Scientist: The target is universal stress protein A from unclassified Gammaproteobacteria.

Target sequence: MFKKILYPVDLAHVEFAAGFASEVERVAETFGAEIEVMTVMPGFGMAIVASYFPPDAEQRARREVERQLGEFASSAFSRPVKIRVEQGTHWKRILSVAKEDAVDLVIMPHCDKGWAESVLVGSCAQKVAERAPCSVLLLRPGEQGPCLA

Starting minibinder: NIRERVFYVGSFRIRLFNGKHGRYEAIIEDLEDPDNEFIYDAIANEIDDLLELIKFYVGEVPEEIREFLQ

Predicted starting complex, target first:
Amino acid sequence: MFKKILYPVDLAHVEFAAGFASEVERVAETFGAEIEVMTVMPGFGMAIVASYFPPDAEQRARREVERQLGEFASSAFSRPVKIRVEQGTHWKRILSVAKEDAVDLVIMPHCDKGWAESVLVGSCAQKVAERAPCSVLLLRPGEQGPCLA
Amino acid sequence: NIRERVFYVGSFRIRLFNGKHGRYEAIIEDLEDPDNEFIYDAIANEIDDLLELIKFYVGEVPEEIREFLQ
């Protein structure tokens, strides 16, 4: 039985993410589950890259992403949800959050049309589905559905 | 040894995969949905979790689906 749902979103594509939010909420209401919405910032990987920025640049970027994620969550869901900002490789961070927060179900979009090639959503979803320590529900847009247009 | 079987429940087509390594998968599509908004791809480590997701979409799950997964 599902108690905690993780919904990863790409803030570069908020309209796309909003198109799935009602389905995520419908699943959560049916099972009485909490919703955690997360996003992943790009990682700076190397210490050399980090030394080129002001000391608090990463903290400022994180605060701005937290604000944007909060605005998305507030507008997309009819109730307050937990938000979480991670940094690094998308699929790795999604898996680590699922483990750390004892997530029972990851719900995420999976586009495998031409749009997926310009957005790495498809490859991320596949890696999460293959490796998750919990159940995964991939929402694949049909011919008429809300894929990146 | 991965096995696949197709079931029809009401307007839904359900493609079940009884994969090795303890993962189970169902691809669920409402063939009569005029909006054809989503195809649902459910993956679970436990049979009961997969069955709950199938039930969420199709309602009552036929016993032969349970039997295939076991």

All structures and binding effects here are computed estimates, still to be confirmed by experiment.

The first round gives the binder tyrosine in place of Phe12, glutamate in place of Asp41 and serine in place of Ala44. How does it fare?

Colleague: The calculation favors it, and it becomes the template. Glu41 keeps aspartate's backbone hydrogen bond and packing with target Leu138, while its longer side chain adds a salt bridge to Arg140 and a hydrogen bond to His110. Ser44 hydrogen-bonds to target Ser135, which alanine only grazed. Position 12 stays off the interface. The new bonds plausibly help, but no mutation can take sole credit.

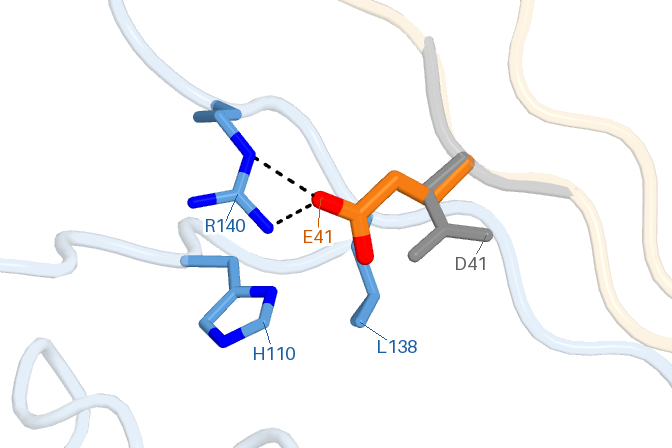
Glutamate in place of Asp41 near target His110, Leu138 and Arg140, with the old side chain gray, the new one orange and target residues blue. Dashes in these pictures mark polar contacts in a single prediction; the text follows the consensus of the predictions, so the two can differ.

Scientist: What about lysine in place of Arg23, on the binder's third strand?

Colleague: This is favored and carried into the template. Lysine gives up arginine's hydrogen bond to the backbone of target Cys134, keeps those to Ala129 and Ala132, and settles against Glu130. Its slimmer, still positive tip may fit better here.

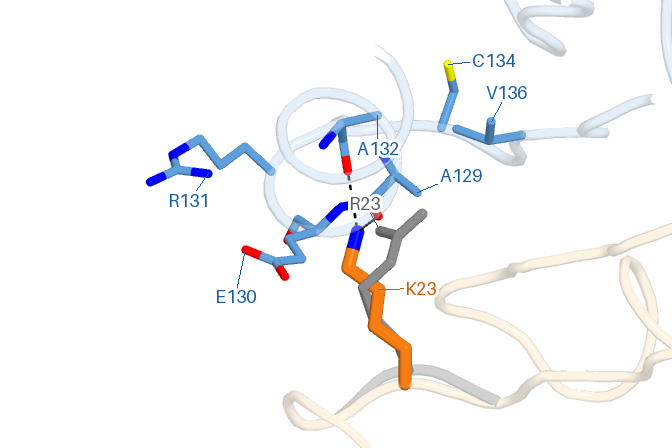
Lysine in place of Arg23, with target Ala129, Glu130, Ala132 and Cys134.

Scientist: And leucine in place of Glu41, on the fourth strand?

Colleague: The calculation disfavors it. Leucine keeps the backbone bond to target Leu138 and reaches Trp115 and Leu120, but cannot bond with His110 or Arg140. Those polar partners seem to be worth more than the extra hydrophobic contact.

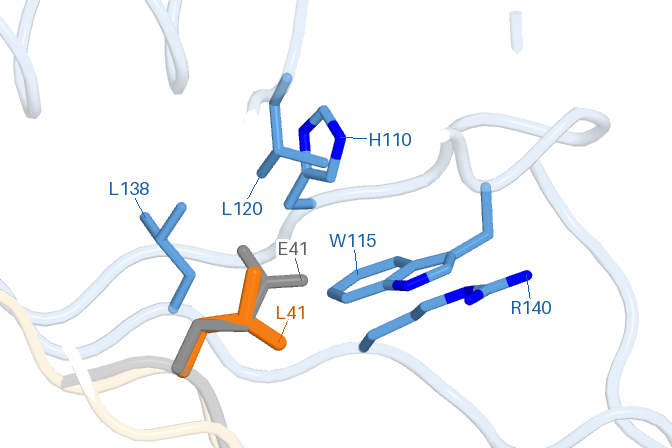
Leucine in place of Glu41, with target His110, Trp115, Leu120 and Arg140.

Scientist: Suppose that strand takes histidine in place of Phe38, glutamine in place of Ala42 and glutamate in place of Ile43.

Colleague: That is strongly disfavored, and the binder can no longer be placed reliably. In the template, Phe38 rests against target Phe20, Leu139 and Pro146, Ala42 skims Val136 and Leu137, and Ile43 meets Ala129 and Leu138. Polar groups probably suit these oily surfaces poorly, though the blame cannot be divided.

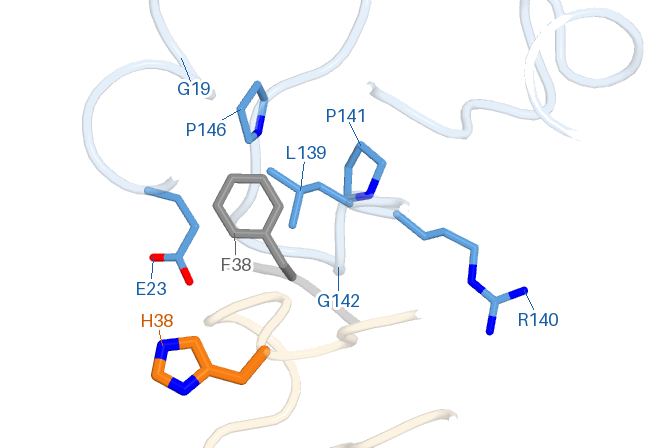
Histidine in place of Phe38, laid onto the template's pose near target Leu139, Pro141 and Pro146.

Scientist: How about glutamate in place of Lys23, histidine in place of Asp35 and histidine in place of Phe38?

Colleague: The calculation strongly disfavors the combination. The binder's Glu23 cannot donate lysine's hydrogen bonds to the target backbone, and may be repelled by target Glu130. His38 retains only Phe20 of phenylalanine's partners, and loop position 35 loses its faint touch on Gln144. The changes at 23 and 38 are both plausible causes.

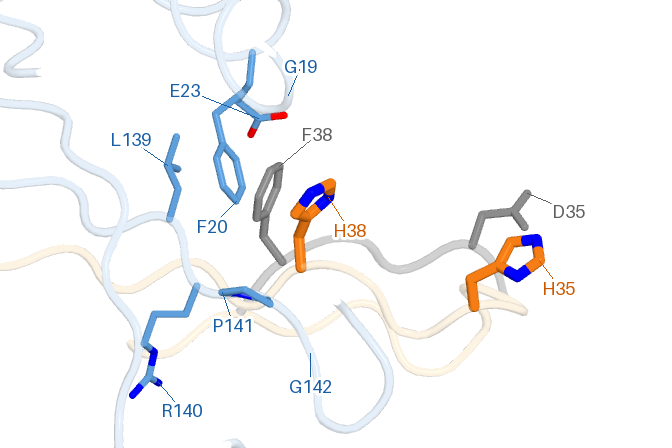
Histidine in place of Phe38 and of Asp35, with target Phe20, Leu139 and Gly142.

Scientist: On the binder's first helix, what does phenylalanine in place of Tyr57 do?

Colleague: It is disfavored. The ring still lies against target Leu137, but the hydroxyl that bonded to target Glu23 is gone. Binder Tyr40 picks up a bond to that glutamate, apparently without making up the loss, and a few contacts elsewhere lapse.

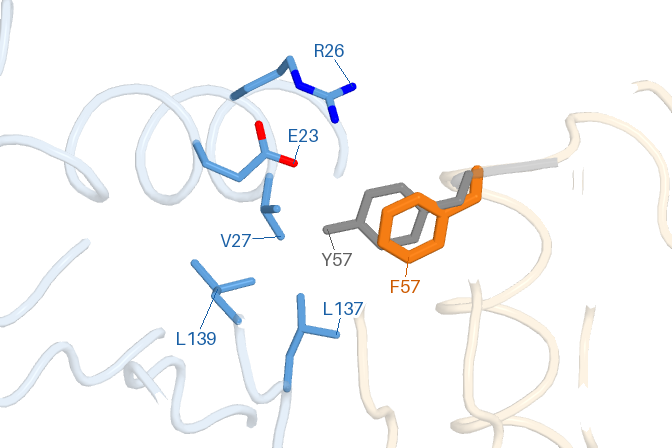
Phenylalanine in place of Tyr57, with target Glu23 and Leu137.

Scientist: Now take phenylalanine in place of Lys23, asparagine in place of Pro34 and histidine in place of Ser44.

Colleague: These are strongly disfavored, leaving no trustworthy bound arrangement. Phenylalanine cannot supply lysine's hydrogen bonds, and histidine may be too bulky beside target Ser135. Pro34 only brushed target Gln144, though replacing it could loosen its loop. All of that is inference.

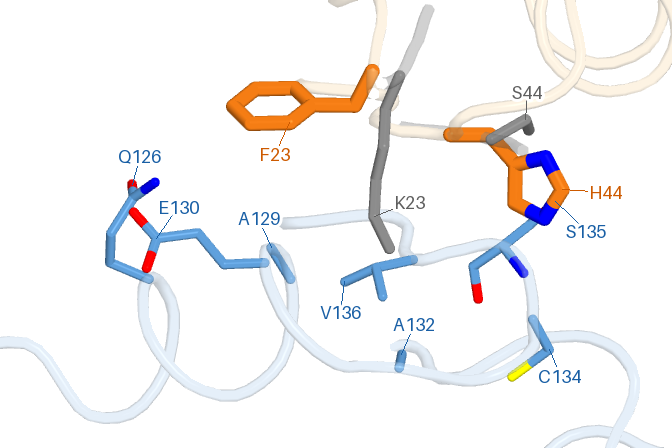
Histidine in place of Ser44 and phenylalanine in place of Lys23, with target Ala129, Glu130 and Ser135.

Scientist: What happens with asparagine in place of His21, arginine in place of Tyr40 and glutamate in place of Phe56?

Colleague: The calculation disfavors the set. Asn21 loses histidine's contact with target Glu130, while Arg40 stays against Leu139 and forms a salt bridge with target Glu23. Phe56 covered Arg26, Val27, Thr30 and Phe31 on a target helix; glutamate keeps just Val27 and Thr30, hydrogen-bonding to the latter. The new polar bonds may not repay the lost packing.

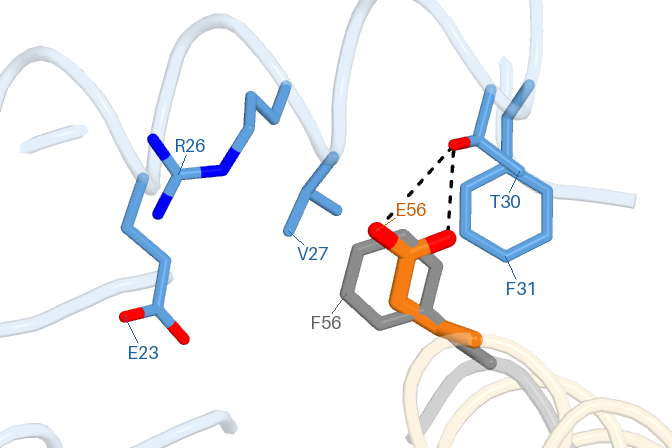
Glutamate in place of Phe56, with target Arg26, Val27, Thr30 and Phe31.

Scientist: And asparagine in place of Phe56, alone?

Colleague: That too is disfavored. Asparagine hydrogen-bonds to target Thr30 and touches Phe31, but leaves Arg26 and Val27. With this position isolated, the inference is firmer: broad coverage by a ring serves better than a bond to Thr30.

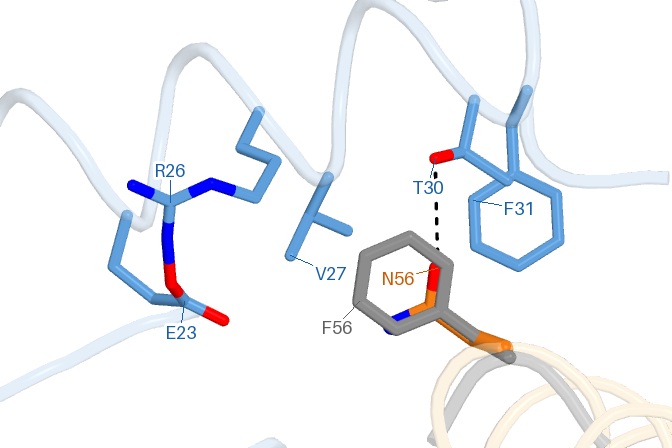
Asparagine in place of Phe56, with target Arg26, Val27, Thr30 and Phe31.

Scientist: What of methionine in place of Phe38, valine in place of Ile39 and glutamine in place of Glu41?

Colleague: The calculation is indifferent, so the template stays. Met38 holds target Phe20 and Leu139, trading Pro146 for Arg140 and Pro141. Val39 keeps isoleucine's backbone bond and packing with Arg140. Gln41 loses His110 and swaps the Arg140 salt bridge for a hydrogen bond. Each largely preserves its role, although gains and losses could be cancelling.

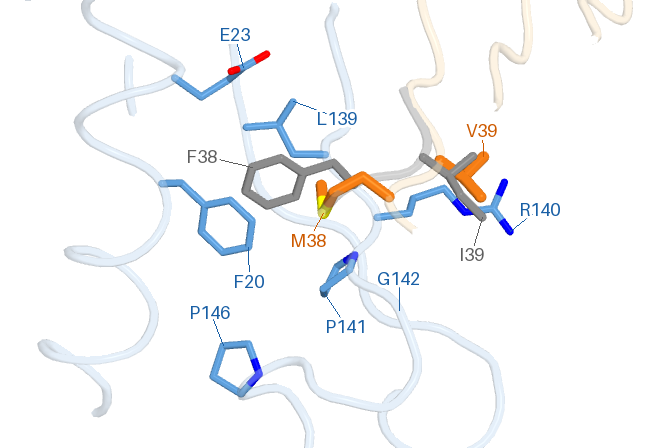
Methionine in place of Phe38 and valine in place of Ile39, with target Phe20, Leu139 and Arg140.

Scientist: How does phenylalanine in place of Tyr40 come out?

Colleague: It comes out disfavored. Both rings lie against target Glu23 and Leu139, so the local contacts do not explain it. Nearby, binder Phe38 loses target Leu139 and Glu41 loses His110, perhaps reflecting a small shift of the strand.

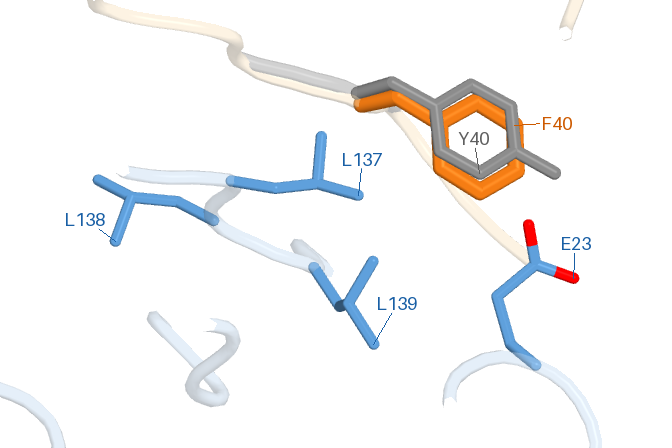
Phenylalanine in place of Tyr40, with target Glu23 and Leu139.

Scientist: And alanine in place of Glu52, on the first helix?

Colleague: That is neither favored nor disfavored, and is not kept. Alanine still touches target Phe31 and also meets Met1, suggesting that glutamate's charge contributes little.

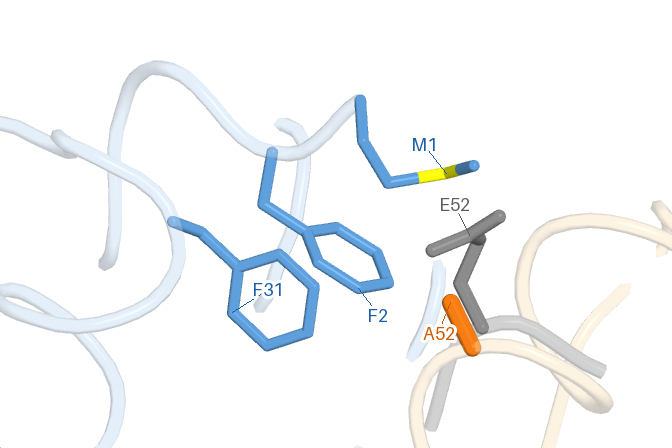
Alanine in place of Glu52, with target Met1, Phe2 and Phe31.

Scientist: What about serine in place of Asn36, in the loop before the fourth strand?

Colleague: The calculation sees little difference, and Asn36 stays. It only grazes target Gly142, Gln144 and Gly145, and serine makes no lasting contact, so there seems little to lose.

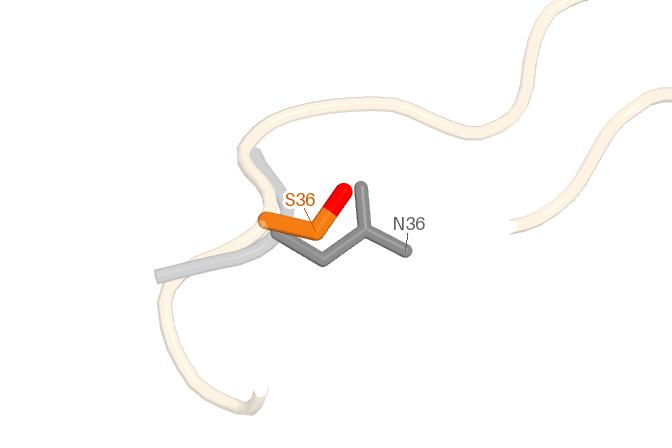
Serine in place of Asn36, with no target residue close enough to draw.

Scientist: How does glycine in place of Ser44 fare?

Colleague: It is disfavored. The hydrogen bond to target Ser135 disappears, and glycine's flexibility may also unsettle the strand. Binder Asn45 gains contacts with target Pro133 and Cys134, which apparently do not compensate.

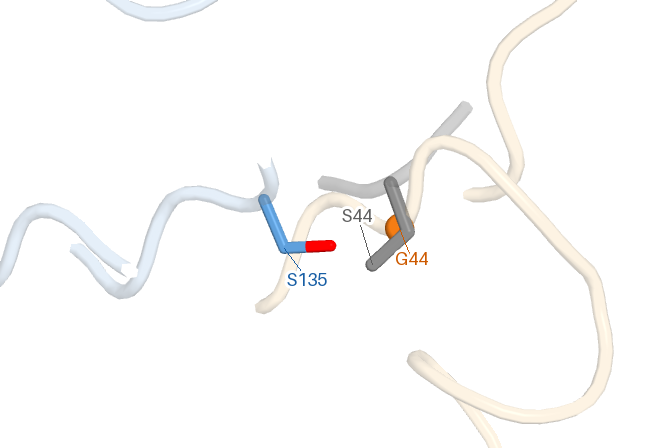
Glycine in place of Ser44, with target Ser135.

Scientist: And aspartate in place of Glu37, in the loop?

Colleague: The calculation has no real preference, so the template stands. The shorter side chain loses target Gly145, but the bond to Gly142 survives because it runs between backbones.

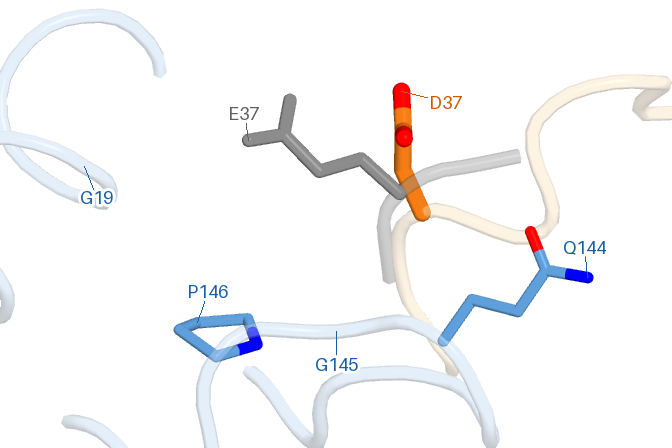
Aspartate in place of Glu37, with target Gln144, Gly145 and Pro146.

Scientist: Consider tyrosine in place of Glu41, tryptophan in place of Ala42 and methionine in place of Ile43.

Colleague: Together they are strongly disfavored. Tyr41 reaches target Trp115 but forfeits His110 and Arg140. Trp42 extends to target Phe2, Leu105 and Leu137, while Met43 keeps Ala129 and loses Leu138. The strand's backbone bonds persist, yet binder Asp49 and Glu52 lose target Phe2 and Phe31, so the added bulk may displace the binder's helix.

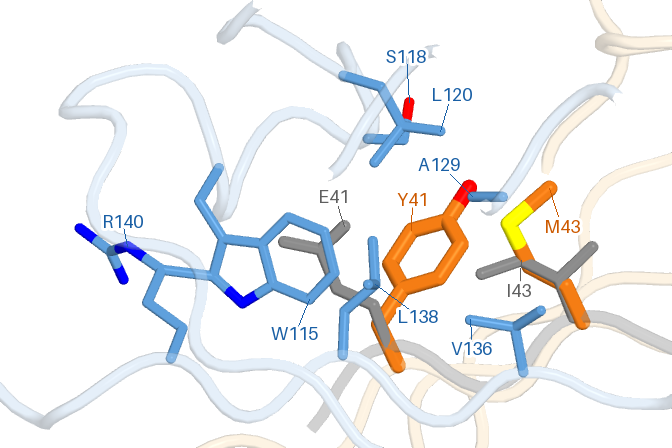
Tyrosine in place of Glu41 and methionine in place of Ile43, with target Trp115, Ala129, Leu138 and Arg140.

Scientist: What about arginine in place of His21, tryptophan in place of Lys23 and tyrosine in place of Pro34?

Colleague: The calculation disfavors them. None of the new side chains engages the target consistently. The contacts of His21 and Lys23 with target Glu130 vanish, as do lysine's bonds to the target backbone, a likelier cost than Pro34's faint contact.

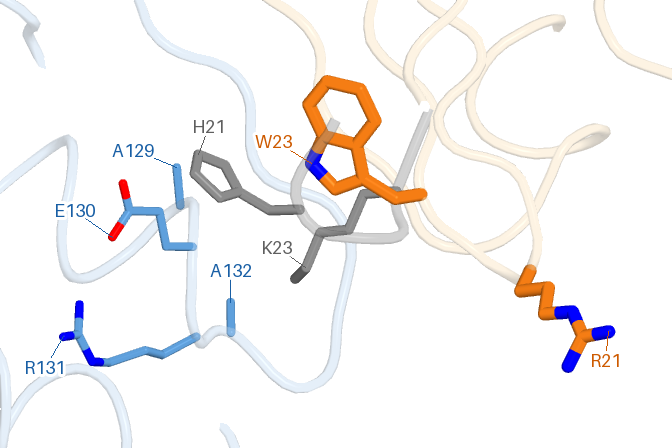
Tryptophan in place of Lys23 and arginine in place of His21, with target Ala129, Glu130 and Ala132.

Scientist: Which design is best overall, then?

Colleague: The template from the second round, carrying Tyr12, Lys23, Glu41 and Ser44. It is favored over the start, and its interface is predicted with confidence.

Final sequence: NIRERVFYVGSYRIRLFNGKHGKYEAIIEDLEDPDNEFIYEAISNEIDDLLELIKFYVGEVPEEIREFLQ

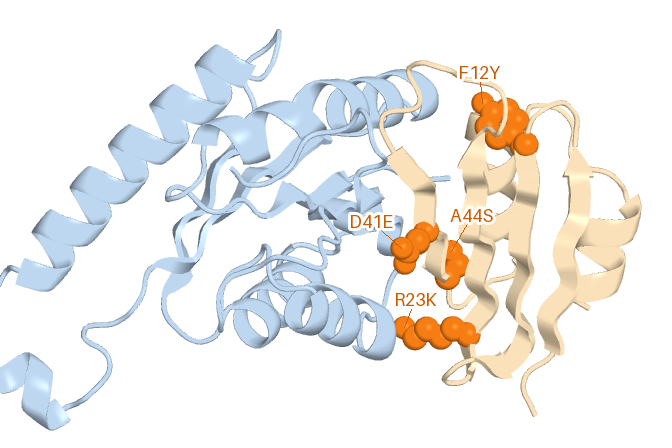
The final complex, with the target pale blue, the binder pale orange and side chains that differ from the start as orange spheres.

Scientist: So what does this target want from a binder?

Colleague: The predictions favor a strand paired with the target's own, with binder positions 39, 41 and 43 bonding backbone to backbone with Arg140, Leu138 and Val136. Along it, they favor hydrophobic side chains at 38 and 43, tyrosine at 40, a long polar residue such as glutamate at 41 for target Arg140, and serine at 44 for target Ser135. Position 42 probably needs to stay small.

On one flank, they favor lysine at 23, bonding to the backbone of target Ala129 and Ala132. On the other, the binder's helix sets Leu53 against target Phe2 and Leu105, and does best with Phe56 across Val27 and Phe31 and Tyr57 bonding to target Glu23. Positions 36, 37 and 52 look tolerant.

The predictions argue against leucine at 41, glycine at 44, polar replacements at 56 and removing the hydroxyl at 40 or 57. Less certainly, since these come only in combinations, they discourage acidic or aromatic residues at 23, polar ones at 38 and 43, and extra bulk in the middle of the paired strand.